# Substitutions in a nanobody against ribosome-binding factor A

The target is ribosome-binding factor A from a Chloroflexota bacterium.

Target sequence: MGKKYRRRVSELIQINLTDLLGTKVNDPRLQGVTVTGVEVTPDTMRADVYVTALGDLEAREEIMAGLQSAAGWLRREVGARLRLRHTPELVFHWDPSLEYGERIDQLLSQIEATSPSTEAEADEDIGDDVPPVE

Starting nanobody, numbered sequentially along the chain: QVQLQESGGGLVQPGGSLRLSCAASGFTFSDYMMRWYRQAPGEEREFVAFIDDSGSYINYADSVKGRFTISRDNGKNTLYLQMNSLKPEDTAVYFCVASKIIGSYSWGQGTQVTVSS

Predicted complex (target, then binder):
């Protein structure tokens, strides 16, 4: 499939996932999730879906687990809305752009402390106050 | 067709315990997220506890944290609520609620819990 087709399908997947996640989703972990991008692979078998939300590392882990739990259902709903003969498999990734700035700051602080290069501690998510389950 | 039947309610003294059960039928229980809600007379329904389909994610309303424990047995198609250290404020009809990731909630008929000195 051509680049124009893949771009169009990626846009339509993003629109529909944004709608599905922004309305009546019953999993409380998925409240406040923003789809930041969708990239359909050249073979059109997979869609890489990038997401973000405000919150700490625990909130990120819960959100990713909720998305994995919902992935099959989200794929079926998107496929039904777009009337695709074969709907790409949805694979969710955390959008690193917000964490990239914090990671750089951590690495700079560790360099100033003169520690040998150690794995920097995992960044916490940008402060999102995840509400309790309903 | 989702069918939910609560049991285990009753009258108990403050500080006492009750265990509610919710028997589920007519659907694949392990595919559903489950909740407990409660409703006191003259009040709106209030969220109590949530458990996801596998039982790996659980959350509670602040008013019951540390006192109530939600659990599920997917082999027996049953949802539970263990209620300890009961207070008069816990007096309500307790509802079992089932949902998939999207769509409407399916509600049981409820079971009365009365905490009275």
């Amino acid at each position: 499939m051509g680049k124009k087709y893949r771009r169009r399908v990626s846009e339509l997947i993003q629109i529909n996932l944004t709608d599905l996640l922004g309305t009546k989703v019953n999993d409380p972990r998925l409240q406040g999730v923003t789809v930041t991008g969708v990239e359909v692979t050249p073979d059109t078998m997979r869609a890489d879906v990038y997401v973000t939300a405000l919150g700490d590392l625990e909130a990120r882990e819960e959100i990713m687990a909720g998305l994995q739990s919902a992935a099959g259902w989200l794929r079926r709903e998107v496929g039904a809305r777009l009337r695709l003969r074969h709907t790409p498999e949805l694979v969710f990734h955390w959008d690193p752009s917000l964490e990239y700035g914090e990671r750089i700051d951590q690495l700079l602080s560790q360099i100033e402390a003169t520690s040998p290069s150690t794995e920097a501690e995992a960044d916490e998510d940008i402060g999102d106050d995840v509400p309790p389950v309903e | 067709q989702v069918q939910l039947q609560e049991s285990g309610g009753g009258l108990v003294q403050p500080g006492g315990s009750l265990r509610l059960s919710c028997a589920a039928s007519g659907f694949t229980f392990s595919d559903y997220m489950m909740r407990w809600y409660r409703q006191a007379p003259g009040e709106e329904r209030e969220f109590v506890a949530f458990i996801d389909d596998s039982g790996s994610y659980i959350n509670y309303a602040d008013s019951v944290k540390g006192r109530f424990t939600i659990s599920r047995d997917n082999g027996k198609n049953t949802l539970y609520l263990q209620m300890n250290s009961l207070k008069p404020e816990d007096t309500a009809v307790y509802f079992c609620v089932a949902s998939k990731i999207i769509g409407s909630y399916s509600w049981g008929q409820g079971t009365q819990v009365t905490v009275s000195s």

All structures and binding changes here are computed predictions, not laboratory measurements.

## 1. R35L

In which direction does predicted binding move with R35L?

Result: Sharply downward. In the starting design, R35 in the binder's CDR1 hydrogen-bonds to the backbone of N26, in a target loop. Leucine is shorter and its side chain cannot donate a hydrogen bond, which may explain why the variant finds no reliable placement. The starting design remains the current lead.

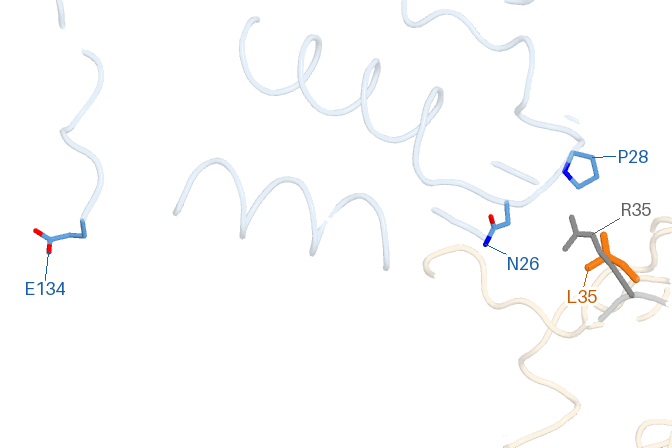
R35L near target N26, P28 and E134, with the old side chain gray, the new one orange and target residues blue. Each close-up shows one of several predicted models, with close polar atoms joined by dashes; the text goes by what most predictions agree on, which may be fewer bonds.

## 2. Y57I

Is the Y57I variant predicted to hold the target as well as the current lead does?

Result: No, it holds far less well. Y57, in CDR2, rests against the target's helical residues R29 and E62. With isoleucine, the binding geometry becomes uncertain. A flat ring probably lies along these long side chains better than a branched aliphatic group can.

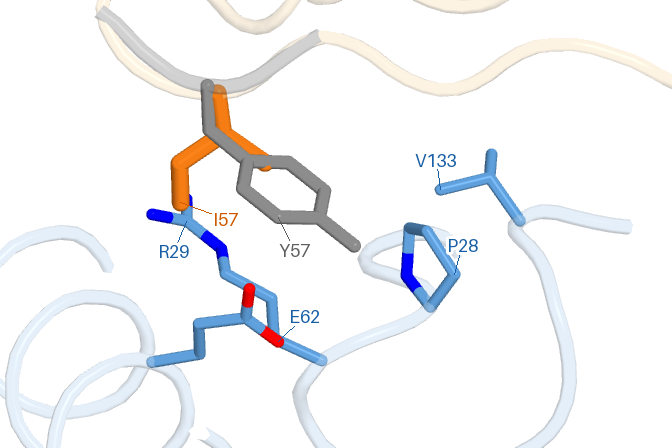
Y57I laid onto the earlier design's pose, near target P28, R29 and E62.

## 3. R35Q and Y57W

Would you expect R35Q with Y57W to loosen the binder's modelled hold?

Result: Yes, it loosens greatly, and no dependable pose emerges. Glutamine may be too short to reach the target's N26 backbone as arginine does, and tryptophan may be too bulky for tyrosine's place against target R29 and E62. Their effects cannot be separated here.

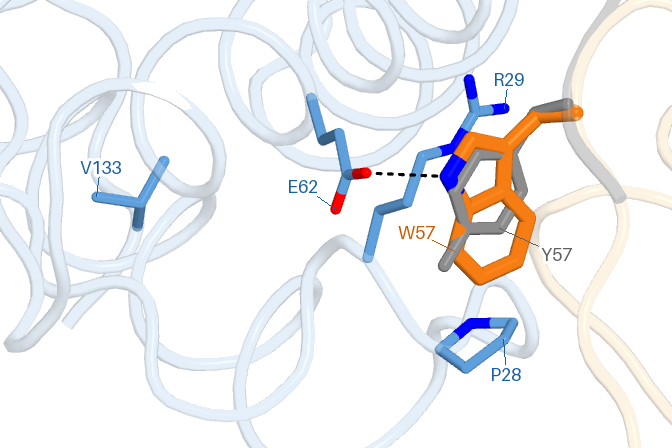
Y57W near target P28, R29 and E62.

## 4. N59E and I101V

Which way do N59E and I101V together move predicted binding?

Result: Steeply downward, leaving the placement unresolved. N59, in CDR2, has no consistent target contact. I101, in CDR3, nestles against target V25, D27, A70 and W73, and its backbone hydrogen-bonds with that of N26. Valine, a carbon shorter, may underfill this site, though glutamate's added charge could also matter.

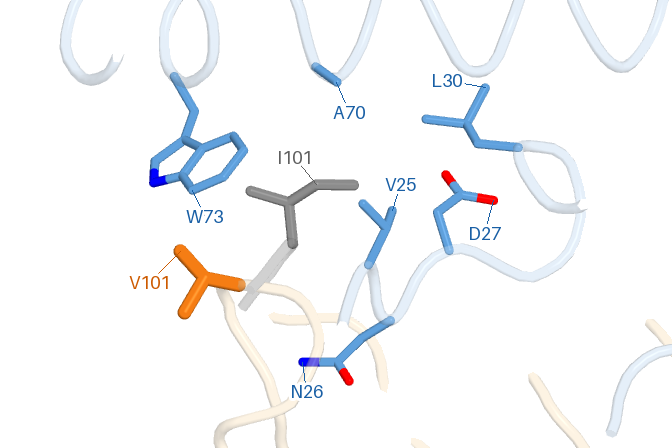
I101V laid onto the earlier design's pose, near target V25, N26, D27, A70 and W73.

## 5. I101V and I102G

With I101V and I102G, is the binder still predicted to hold on as well?

Result: No, its hold is much weaker, and the model cannot place it with confidence. Both substitutions trim CDR3's hydrophobic surface: I101 at the site beside target A70 and W73, and I102 where it leans on target K24 and W73. Valine at 101 recurs in both paired variants, which casts suspicion on it without isolating it.

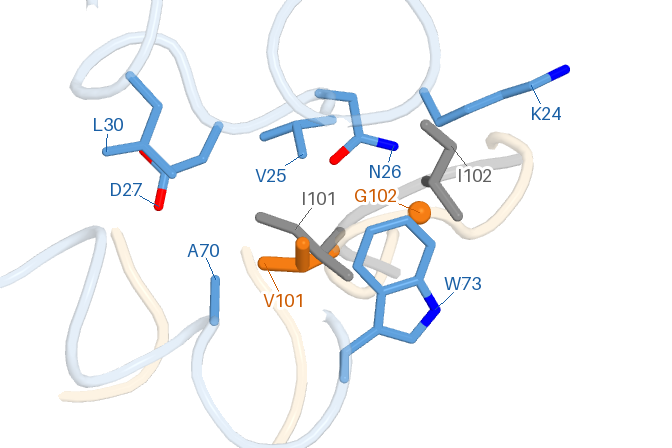
I101V and I102G near target K24, V25, N26, A70 and W73.

## 6. R35N

Would you expect R35N to loosen the predicted grip?

Result: Yes, it loosens, though less drastically than with leucine. No trustworthy pose replaces the one in which R35 bonds to the target's N26 backbone. Asparagine can donate hydrogen bonds but is short and uncharged, so polarity alone seems insufficient.

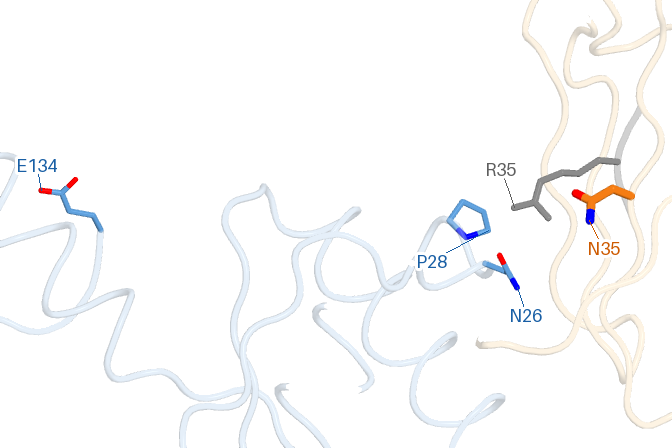
R35N near target N26, P28 and E134.

## 7. F50W and G103I

Where does predicted binding go with F50W plus G103I?

Result: Far downward, with no clear docking arrangement. F50, in CDR2, sits against target P28, a typical pairing of an aromatic ring with proline. G103, in CDR3, hydrogen-bonds to target N26 through its backbone. Tryptophan could crowd the proline, and isoleucine could restrict the loop shape that glycine allows; either might be responsible.

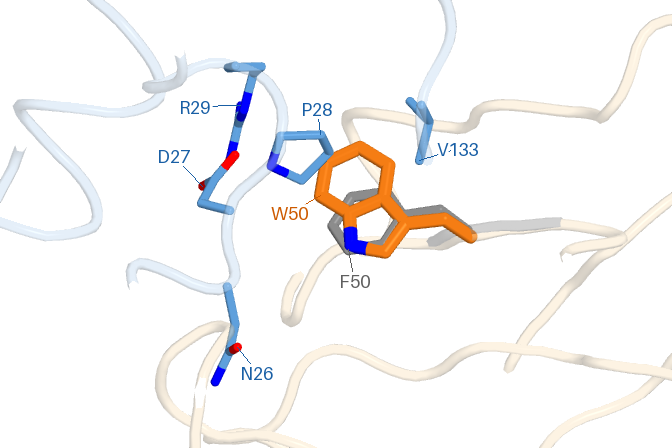
F50W laid onto the earlier design's pose, near target N26, D27, P28 and R29.

## 8. R35Y

Does the R35Y variant hold the target as well as before in the model?

Result: No, it holds far less well and has no settled position. Tyrosine offers length and a hydroxyl donor, but it is rigid and neutral. The bond to the target's N26 backbone may need arginine's flexible reach, its charge, or both.

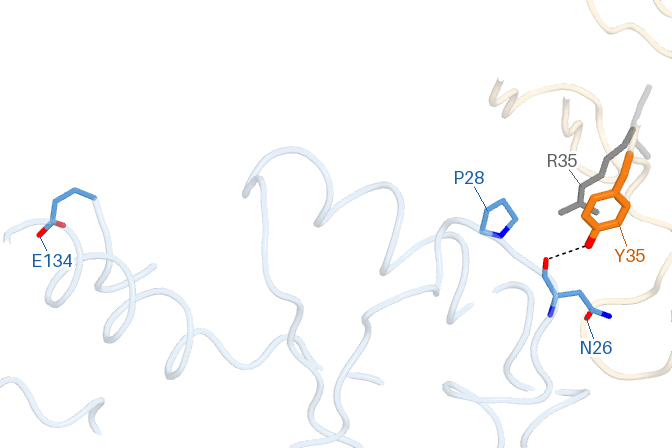
R35Y near target N26, P28 and E134.

## 9. D53Q and I102G

Would you expect D53Q with I102G to loosen the computed hold?

Result: No, it tightens, and this variant becomes the current lead. In CDR2, D53 only grazes target S69, whereas the longer, neutral Q53 hydrogen-bonds to it. In CDR3, I102's packing against target K24 and W73 gives way to a hydrogen bond from the G102 backbone to target N26.

The pose shifts as well. Binder S99 trades packing against N26 for a hydrogen bond to it, while binder I101 loses its contact with target V25 and its backbone pairing with N26. Glutamine's reach and glycine's flexibility may both help, but neither can take the credit alone.

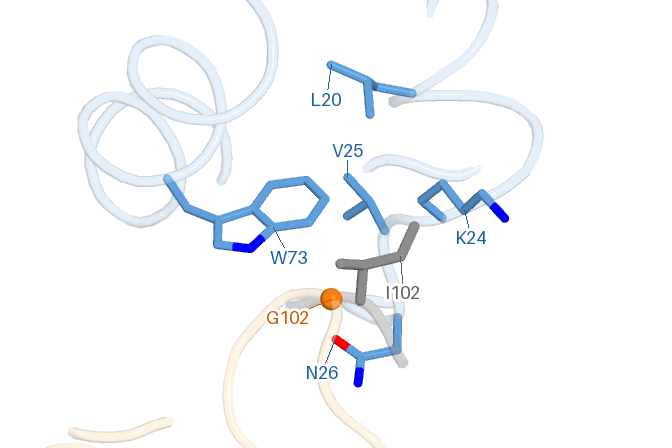
I102G near target K24, V25, N26 and W73.

## 10. N59Y

In which direction does N59Y move predicted binding?

Result: Sharply downward. In the current lead, binder N59 just brushes target P28, and tyrosine does no more than that. The contacts do not explain the loss, but a residue at the interface's edge is evidently not always free to change.

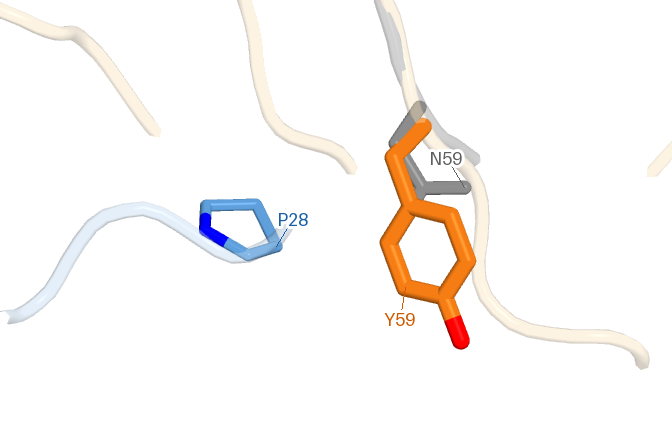
N59Y near target P28.

## 11. F50Y and Y105M

Is the variant carrying F50Y and Y105M predicted to hold on as well as the current lead?

Result: No, it holds much less well, and its pose is uncertain. F50Y adds a hydroxyl to the ring that meets target P28. Y105M replaces the CDR3 ring lying against target N26 with a flexible chain. An awkwardly placed hydroxyl or the missing flat surface could account for the drop.

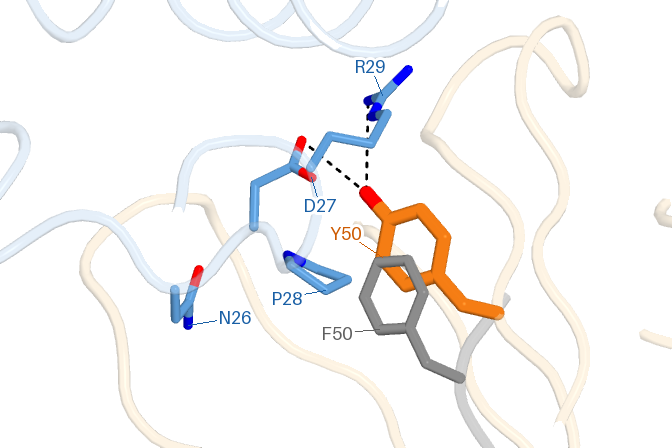
F50Y near target N26, D27, P28 and R29.

## 12. I101K

Would you expect I101K to loosen the modelled hold?

Result: Yes, severely. In the current lead, binder I101 fits against target S69, A70 and W73, and its backbone hydrogen-bonds to W73. Lysine yields no credible pose. Burying a charge in this largely nonpolar site is probably costly, and isoleucine's branched shape is lost too.

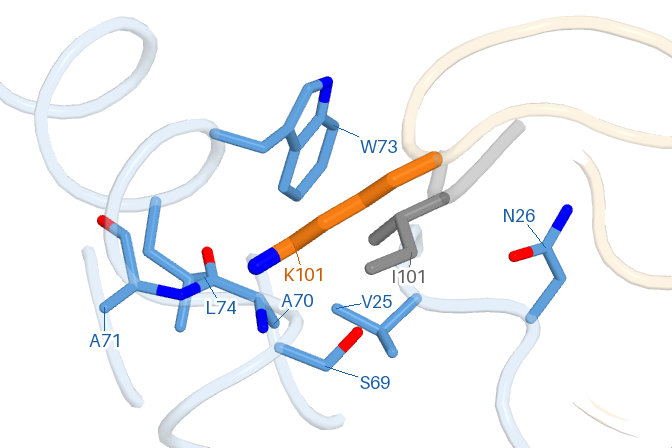
I101K laid onto the earlier design's pose, near target S69, A70 and W73.

## 13. F50S and Y105K

Which way does predicted binding move with F50S and Y105K?

Result: Steeply downward, with the binder's position left in doubt. Serine is too small to cover target P28 as F50 does, and lysine puts a flexible, charged chain where Y105 meets target N26. Losing aromatic packing is a plausible cause, but the share of each substitution is unknown.

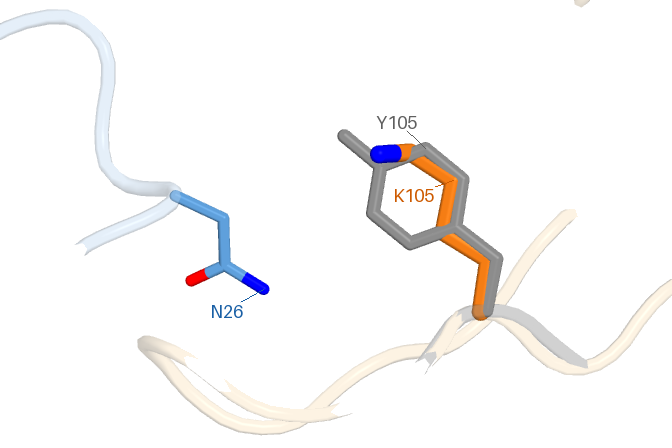
Y105K laid onto the earlier design's pose, near target N26.

## 14. Y57F

Does the Y57F variant keep the same predicted hold on the target?

Result: Yes, it holds about as well. Phenylalanine lies against target R29 and E62 just as tyrosine does, and binder I101 regains contact with target V25. Together with the loss on Y57I, this suggests that the ring matters and the hydroxyl is dispensable. With no clear gain, the current lead keeps Y57.

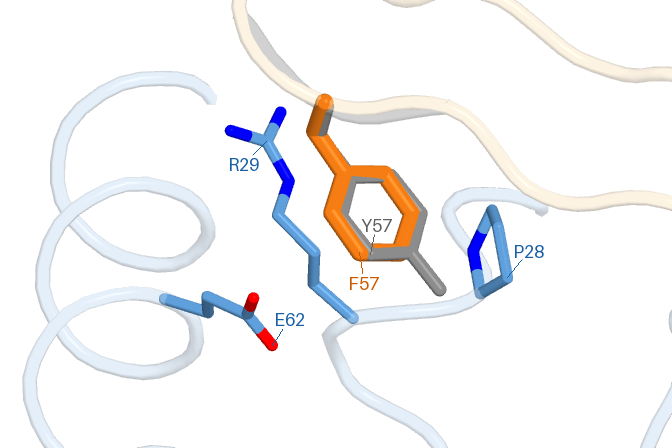
Y57F near target P28, R29 and E62, with the old binder laid onto the new pose.

## 15. I101L and Y105I

Would you expect I101L with Y105I to loosen the predicted grip?

Result: Yes, it loosens greatly, and no convincing pose remains. Leucine keeps I101's size but moves its branch point, which may spoil the fit against target A70 and W73. Isoleucine at 105 removes the ring beside target N26. Hydrophobicity alone appears insufficient for at least one of these positions.

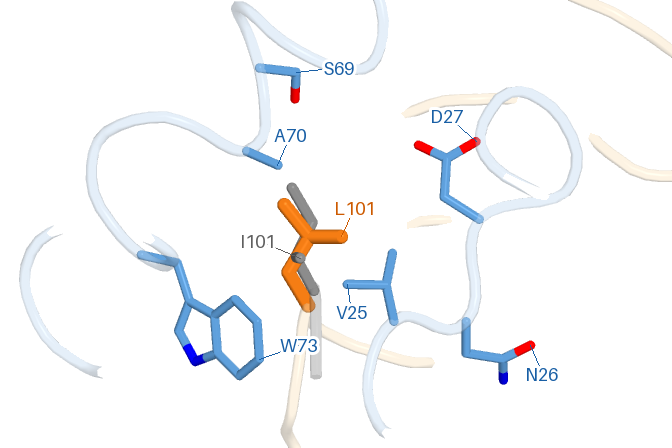
I101L near target V25, N26, S69, A70 and W73.

## 16. R35A

Where does predicted binding go with R35A?

Result: Far downward, with no reliable placement. Alanine's methyl group cannot replace arginine's hydrogen bond to the target's N26 backbone. Since so small a residue also loses ground, the losses at position 35 more likely reflect the missing arginine than crowding by its replacements.

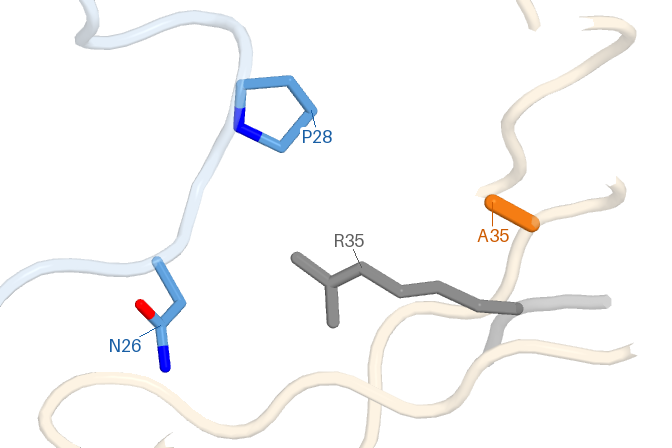
R35A near target N26 and P28.

## 17. G102S

Is the G102S variant predicted to hold on as well as before?

Result: Yes, about equally well. G102's backbone bond to target N26 is exchanged for serine's hydrogen bond and packing with target W73. Binder S99 returns from hydrogen bonding to packing against N26, and binder I101 recovers its V25 contact and backbone pairing with N26. These trades seem to balance, and the current lead keeps G102.

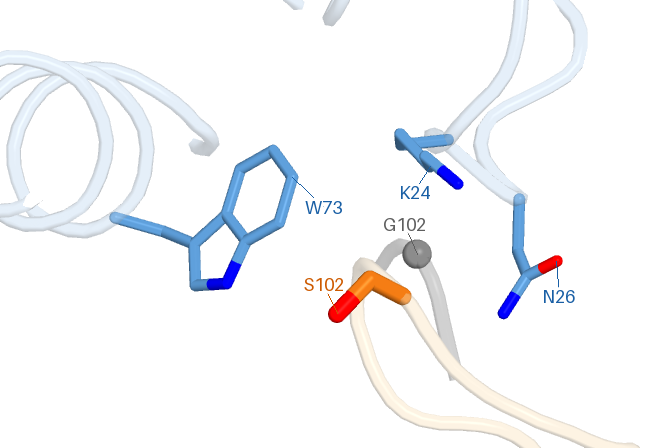
G102S near target K24, N26 and W73, with the old binder laid onto the new pose.

## 18. K100G

Would you expect K100G to loosen the computed hold?

Result: No, it tightens, and the substitution is carried forward. K100, in CDR3, hydrogen-bonds to target N26 through its backbone, and glycine keeps that bond. Binder I101 regains its backbone pairing with N26, while binder S99 switches from hydrogen bonding to packing against it. Similar shifts accompany G102S without a gain, so they do not fully explain this one. Glycine may let the loop settle more easily, or shedding the charge may help.

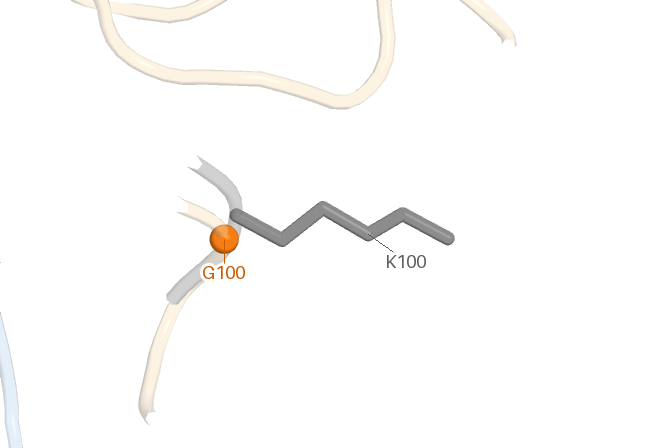
Close-up of K100G, with no target residue near enough to be drawn.

## The best design and what the target wants

The best design overall carries D53Q, K100G and I102G. It is predicted to bind far better than the starting nanobody, although its modelled interface is only moderately confident.

Final sequence: QVQLQESGGGLVQPGGSLRLSCAASGFTFSDYMMRWYRQAPGEEREFVAFIDQSGSYINYADSVKGRFTISRDNGKNTLYLQMNSLKPEDTAVYFCVASGIGGSYSWGQGTQVTVSS

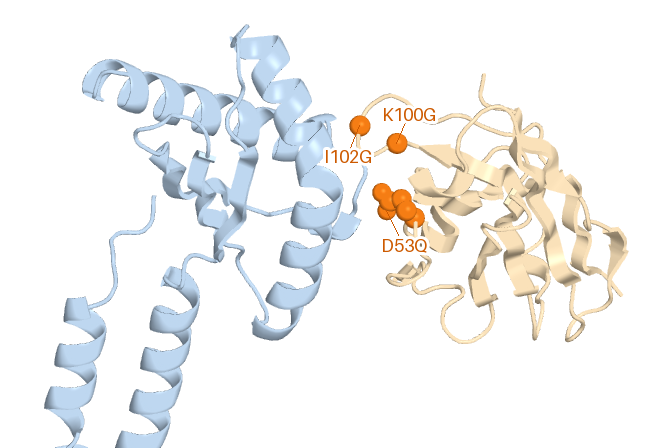
The final complex, with the target pale blue, the binder pale orange and side chains that differ from the start as orange spheres.

The predictions favor a binder built around the target's N26 loop. Binder R35 bonds to that residue's backbone, while M33, S99 and Y105 pack around it and the CDR3 backbone from 100 to 103 supplies hydrogen bonds. Small residues suit this stretch: glycine is favored at 100, and glycine or serine serves at 102. The exception is I101, whose branched, nonpolar side chain fits against target A70 and W73.

In CDR2, the predictions favor F50 against target P28 and a tyrosine or phenylalanine at 57 against target R29 and E62. Binder D52 forms a salt bridge with R29, though it is never varied. Q53 reaches target S69, with a benefit seen only alongside I102G.

The clearest changes to avoid are replacing R35 and placing isoleucine at 57, tyrosine at 59 or lysine at 101. Every variant that alters F50, G103 or Y105, or puts valine or leucine at 101, also loses predicted binding, but those substitutions come only in pairs, so the case against each is less certain.